The surface this nanobody covers has a hydrophobic patch, built around a helix, and an exposed strand edge beside it. It belongs to an RNA-binding S4 domain-containing protein from Nostocales.

The target sequence: MKPRDNTIKLNQFLKLMGIVPTGGQAKLMIQGGEVLVNGVLETRRGRKLVPGDKVTLEGQTFEVNLNNNQDSNTFLNSSQENE

The starting nanobody: EVQLVESGGGVVQPGGSLRLSCAASGFAVSDYVMYWYRQAAGIERELIASIFPNGLTVYVDSVKGRFTISRDNSENTMYLQMNSLRAEDTGLYYCAKYKSPDMNKFSGNLLDNLVWGQGTLVTVSS

Computed backbone of the complex, before any changes:
């Protein structure tokens, strides 16, 4: 992890989410016009996805967020107390 | 030896909450892409959430806003907080680890590049 770049490239995203098995297939899908980022067609395989981005393909949408590990206690602090 | 042990599954009413844990040994959870998958009866395993070494998380739309993936590096454990549970969330939940800390070392089908836990059952019934 370095630099402090909380991003992932679109082609890596497709591979690591199991959507395509290879970078070549990721390239074909992206350049073939099958992928939307934030509702807008994206044809650049190296598009950097950032927290807040949504990736849509074949009717499925994935949301990219950032987990703040310094606040990993959020689960513990969100115990069933609603008061 | 690499091991992933899920826990926290159970029976819960619709609208309820559960927290799943994935206790890891043999590697540091912060060094690898980690995943939660679920499998309902008669359906292929589906990815529901992932957490990347750099802290990015990804959710499928069906669980967004209801499920939160996290990790506690000091406990070497990944979590899935599941709120507002629905009947369609019923299934066997697996944690999984990408084989390599290098995200660029990927070839072939993702499912063949994962190390799997044994699963924990979540039943949402009314």
């Amino acid at each position: 992890m370095k630099p402090r770049d909380n991003t992932i490239k679109l082609n890596q995203f497709l591979k690591l989410m199991g959507i395509v098995p290879t970078g070549g297939q990721a390239k074909l899908m992206i350049q073939g016009g099958e992928v939307l980022v934030n509702g807008v067609l994206e044809t650049r395989r190296g598009r950097k996805l950032v927290p807040g981005d949504k990736v849509t393909l074949e009717g499925q949408t994935f949301e990219v967020n950032l987990n703040n590990n310094q606040d990993s206690n959020t689960f513990l602090n969100s115990s069933q107390e609603n008061e | 030896e690499v091991q992933l042990v899920e826990s926290g599954g159970g029976v819960v009413q619709p609208g309820g909450s559960l927290r799943l844990s994935c206790a890891a040994s043999g590697f540091a959870v912060s060094d690898y892409v980690m995943y939660w998958y679920r499998q309902a009866a008669g359906i292929e395993r589906e990815l529901i959430a992932s957490i990347f070494p750099n802290g990015l998380t990804v959710y499928v739309d069906s669980v967004k806003g209801r499920f939160t993936i996290s990790r506690d590096n000091s406990e070497n454990t990944m979590y899935l907080q599941m709120n507002s549970l629905r009947a369609e969330d019923t299934g066997l939940y697996y944690c999984a680890k990408y084989k390599s800390p290098d995200m660029n070392k990927f070839s072939g089908n993702l499912l063949d590049n994962l190390v799997w836990g044994q699963g924990t059952l979540v039943t949402v019934s009314s």

Every complex we look at is a computed model, and every outcome is a prediction drawn from such models. Numbering is sequential along each chain, with no antibody scheme.

Target I8, F13, L16 and M17 form the patch. The binder's CDR2 covers part of it and makes backbone hydrogen bonds along target E63, N65 and N67, while CDR3 reaches across the helix to target P21. Each mutant is compared with the parent sequence, meaning the best design so far.

We begin with S50E/N104V. Binder S50, in CDR2, grazes target M17, and N104, in CDR3, hydrogen-bonds to target Q12. Predicted affinity falls sharply, and the mutant cannot be placed reliably. A charge beside the hydrophobic patch may be costly, and valine cannot keep the side-chain bond, but we cannot separate these effects.

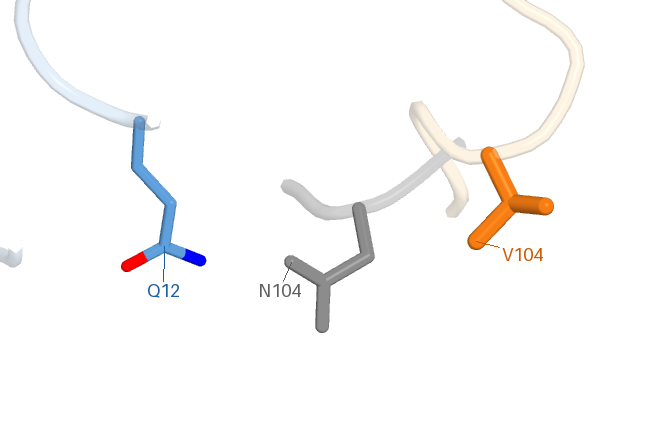
N104V near target Q12, overlaid on the parent pose, with the old side chain gray, the new one orange and the target blue. Only one of the repeated predictions is pictured each time, with dashes for its possible hydrogen bonds; only those that persist from model to model count as bonds in the text.

T57Y/V58S changes two CDR2 neighbors. T57 pairs its backbone with target N65 and rests on N67, while V58 contacts target F13, M17 and F62. The mutant ranks about level, so the parent sequence stays. In a shifted pose, Y57 keeps the pairing and lies against target N65 and L66, and S58 touches target F13 and M17 and bonds to the E63 backbone. These contacts may offset the loss of backbone bonds from binder G55 and Y59 and of packing by binder V60.

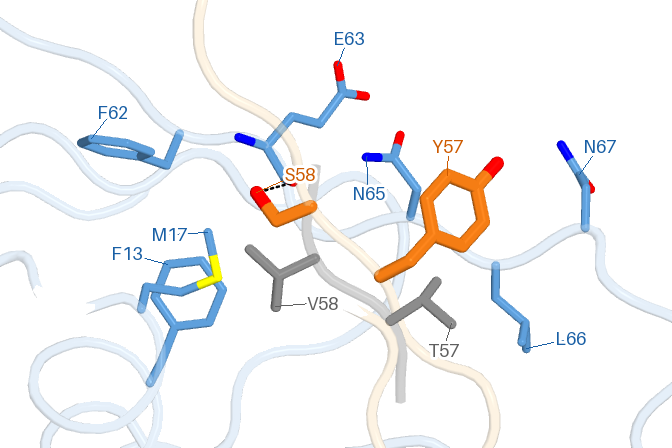
T57Y/V58S with target F13, M17, F62, E63 and N65 to N67.

In CDR3, S107Y/G108K replaces a serine that brushes target P21 and a glycine whose backbone bonds to that proline's backbone. This mutant ranks worse and has no dependable pose. Perhaps two large side chains keep the loop from approaching closely.

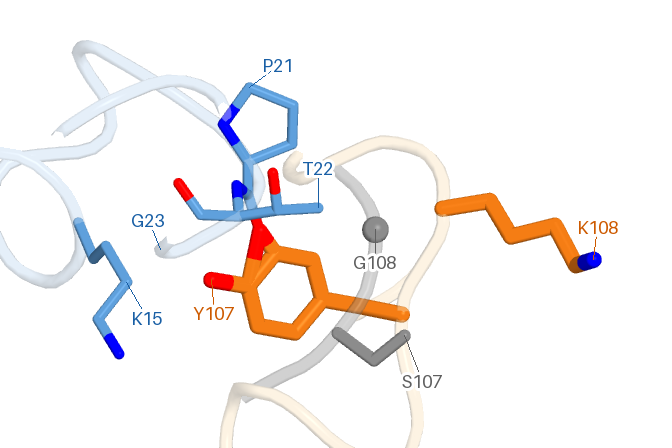
S107Y/G108K with target K15, P21, T22 and G23.

Y35L/M103L alters two partners of target L16: Y35 in CDR1 hydrogen-bonds to its backbone, and M103 in CDR3 leans against it. The pair comes out far behind in the prediction, with its placement uncertain. Losing the tyrosine hydroxyl is a plausible cause, although M103L may contribute.

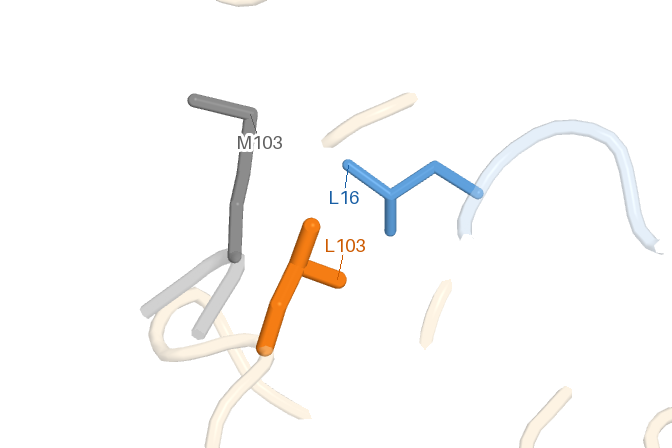
M103L beside target L16, overlaid on the parent pose.

Back in CDR2, consider N54L/Y59F. N54 hydrogen-bonds to the backbone of target T7, and Y59 pairs backbone to backbone with target E63. Predicted affinity decreases greatly, and no reliable complex emerges. Phenylalanine could keep a backbone bond, whereas leucine lacks asparagine's amide, so suspicion falls more on N54L.

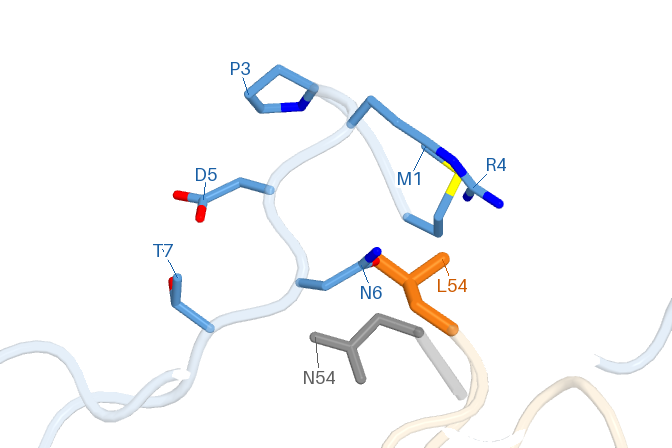
N54L overlaid on the parent pose, near target M1 and P3 to T7.

N54K/T57S replaces that same asparagine, the partner of target T7, along with the threonine lying against target N65 and N67. It ranks far worse, again without a trustworthy pose. Lysine can donate hydrogen bonds but may be too long here. Both mutants suggest that binder N54 matters, though neither isolates it.

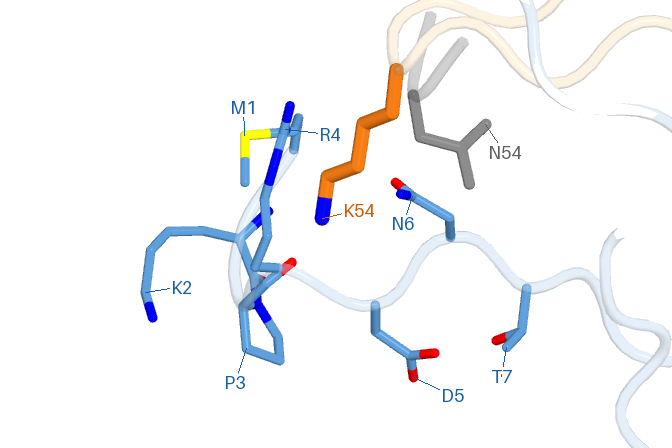
N54K overlaid on the parent pose, near target M1 to T7.

I51V shortens a CDR2 side chain that touches target N67. Predicted affinity is essentially unchanged, and the parent sequence keeps isoleucine. Valine makes the same contact, so the extra methyl group seems to add little.

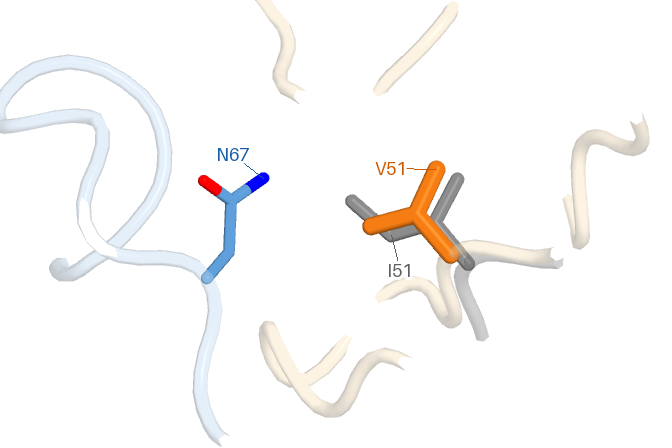
I51V beside target N67.

F52D swaps out the CDR2 ring that sits on target I8 and L16. We see a steep fall in predicted affinity, and the binding position becomes uncertain. Aspartate probably gives up hydrophobic packing while putting a charge where it must shed water without a partner.

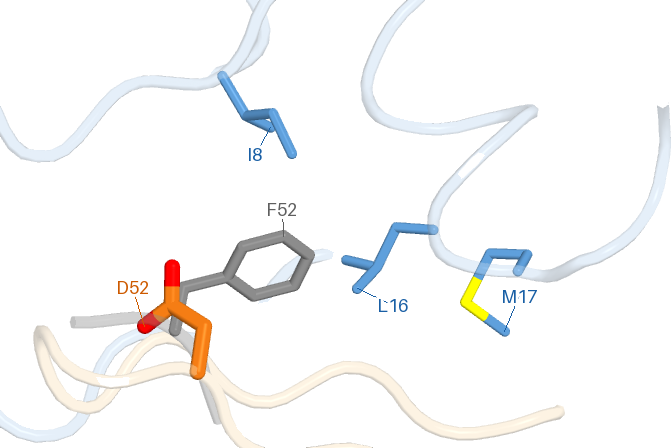
F52D with target I8, L16 and M17.

F106V replaces another ring, this one in CDR3 against target K15 and P21. Predicted affinity rises, and this mutant becomes the parent sequence. The V106 backbone hydrogen-bonds to target K15, and binder V33 gains contact with target L16. A smaller side chain may let the loop settle more comfortably against the helix.

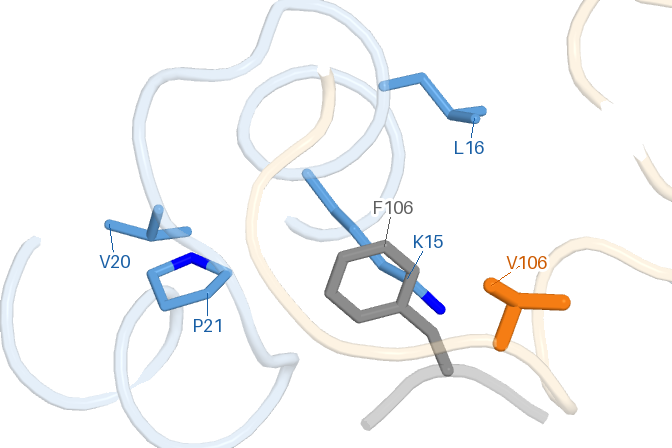
F106V with target K15, L16, V20 and P21.

On that background comes N104D, at a CDR3 asparagine that now only skims target Q12. The ranking hardly moves, and the substitution is not carried forward. Aspartate does hydrogen-bond to target Q12, but such a bond may gain little over bonding to water.

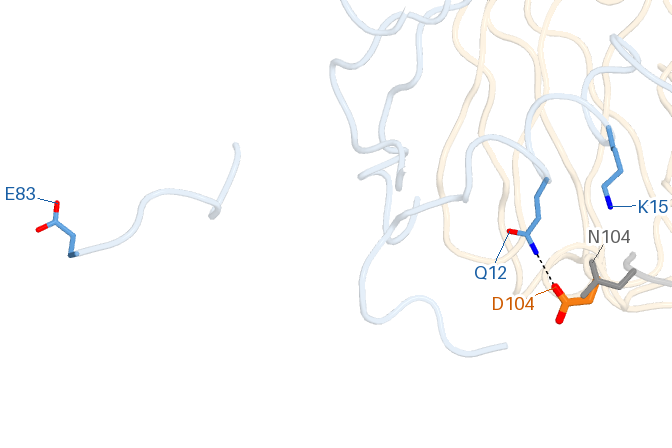
N104D with target Q12, K15 and E83.

G55T/L110F involves both loops. G55 in CDR2 shares a backbone bond with target N67, and L110 in CDR3 covers target M17 and G18. The prediction puts this mutant far behind. T55 keeps its bond and adds one to target N6, F110 extends its packing to target L16, and binder K64 forms a salt bridge with target E63. Yet the pose moves, and binder V106 and G108 lose their bonds to target K15 and P21. Those losses may outweigh the gains, with either substitution responsible.

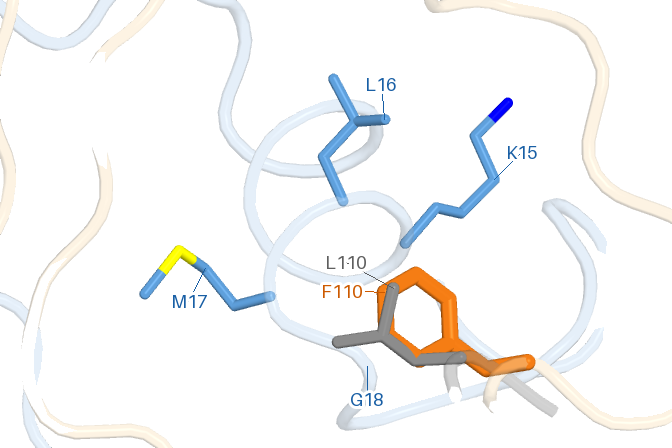
L110F with target K15 to G18.

Now take T57I/Y98D. T57 in CDR2 bonds to the target N65 backbone through both backbone and side chain, and touches N67. Y98 in CDR3, which originally met target L16, has no consistent contact in this parent sequence. The mutant ranks much worse and yields no reliable pose. The missing threonine hydroxyl or a new charge near the hydrophobic patch could each be at fault.

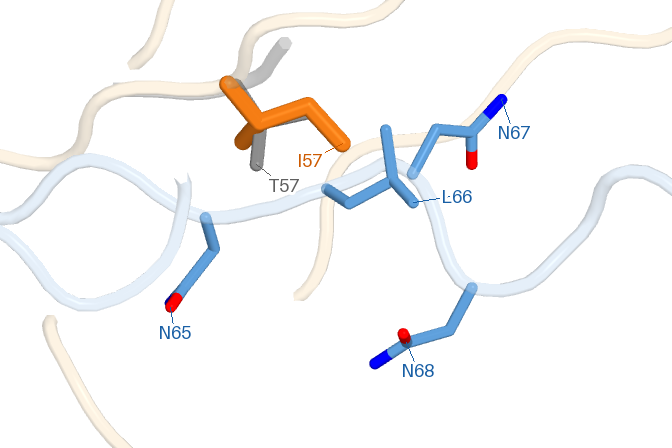
T57I overlaid on the parent pose, beside target N65 to N68.

L110T changes only the CDR3 leucine over target M17 and G18. Predicted affinity falls a long way. Threonine still touches target G18 and bonds to the K15 backbone, but it leaves M17, the pose shifts, and binder G108 loses its bond to target P21. A new polar contact apparently cannot replace leucine's hydrophobic fit.

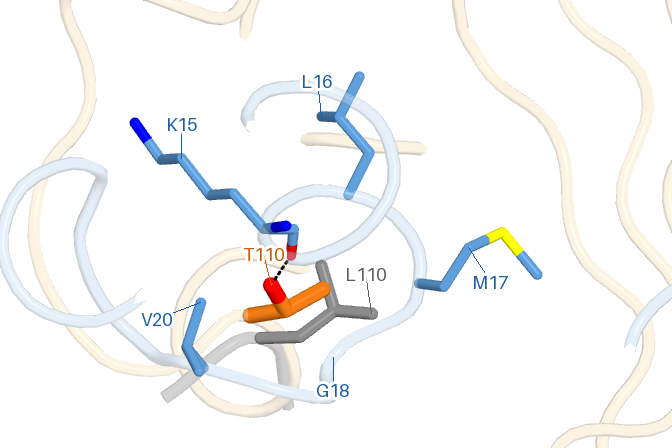
L110T with target K15 to G18 and V20.

Y98L/M103W, also in CDR3, replaces the tyrosine that lacks a stable contact and the methionine on target L16. Predicted affinity increases greatly, and both substitutions join the parent sequence. W103 spans target I8 and L16, while L98 only just reaches L16. Binder K64 gains a salt bridge to target E63, and binder V33 loses its L16 contact. The broad indole ring probably covers the patch better, although we cannot divide the credit between the two substitutions.

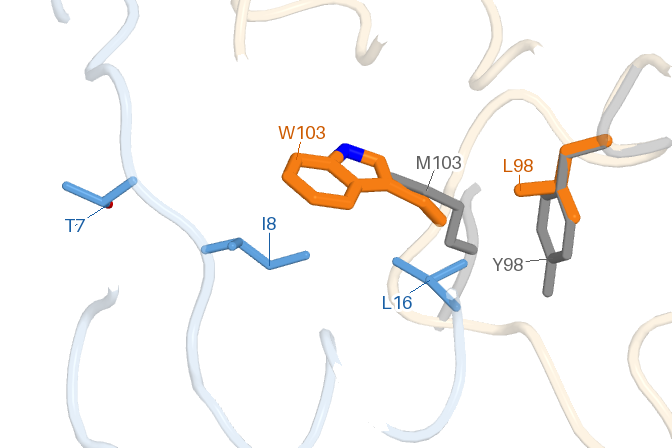
Y98L/M103W with target T7, I8 and L16, the earlier binder overlaid on the new pose.

V106W puts tryptophan at a CDR3 position where valine now rests on target L16. This one comes out far behind in the prediction. W106 contacts target K15, and binder W103 leaves target I8 while picking up Q12 and K15. The salt bridge disappears, as does the bond from binder G108 to target P21. Bulk here seems to displace the loop, which agrees with valine outranking phenylalanine.

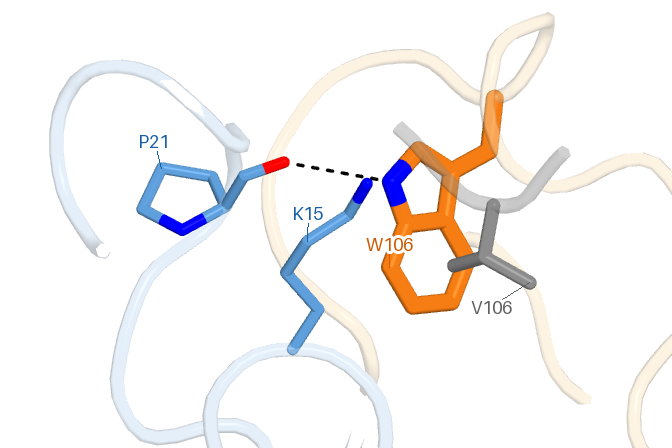
V106W with target K15 and P21, the earlier binder overlaid on the new pose.

P53N changes a CDR2 proline with no lasting target contact. Predicted affinity holds about steady, and the parent sequence stays. Asparagine finds no regular partner either, which likely explains the indifference.

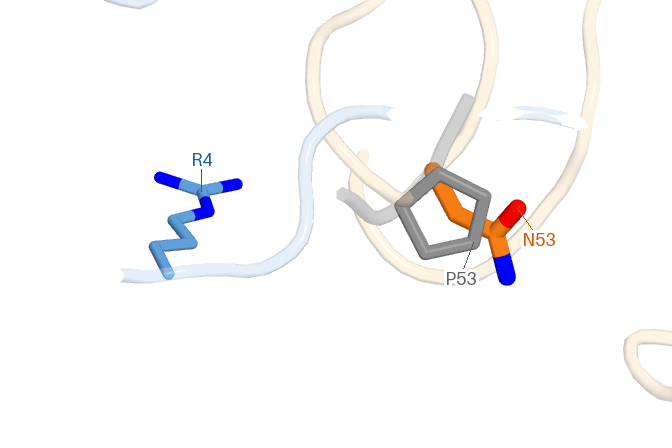
P53N near target R4.

The best design of the series is therefore Y98L/M103W/F106V, which ranks far better than the start and has a confidently modeled interface.

Its sequence: EVQLVESGGGVVQPGGSLRLSCAASGFAVSDYVMYWYRQAAGIERELIASIFPNGLTVYVDSVKGRFTISRDNSENTMYLQMNSLRAEDTGLYYCAKLKSPDWNKVSGNLLDNLVWGQGTLVTVSS

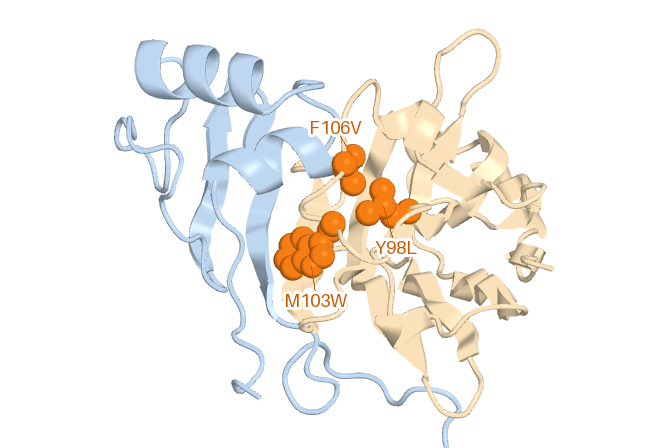
The final complex, target pale blue and binder pale orange, with the Y98L/M103W/F106V side chains as orange spheres.

So what does this target want? The predictions favor hydrophobic cover for target I8, F13, L16 and M17, supplied by binder F52, L56, V58 and L110, and by W103 accompanied by L98. They favor compact valine over an aromatic ring at binder position 106, and a CDR3 that keeps G108 bonded to target P21. Along the target's strand edge and the loop beyond, binder G55, T57, Y59 and D61 supply backbone bonds, with some side-chain freedom at binder positions 51, 53, 57 and 58. Binder Y35 and N54 offer polar groups to the target backbone and look worth keeping, though that evidence comes from paired substitutions. The predictions argue against aspartate at binder position 52, threonine at 110 and bulk at 106, and against adding contacts at the price of pulling CDR3 from its backbone anchor.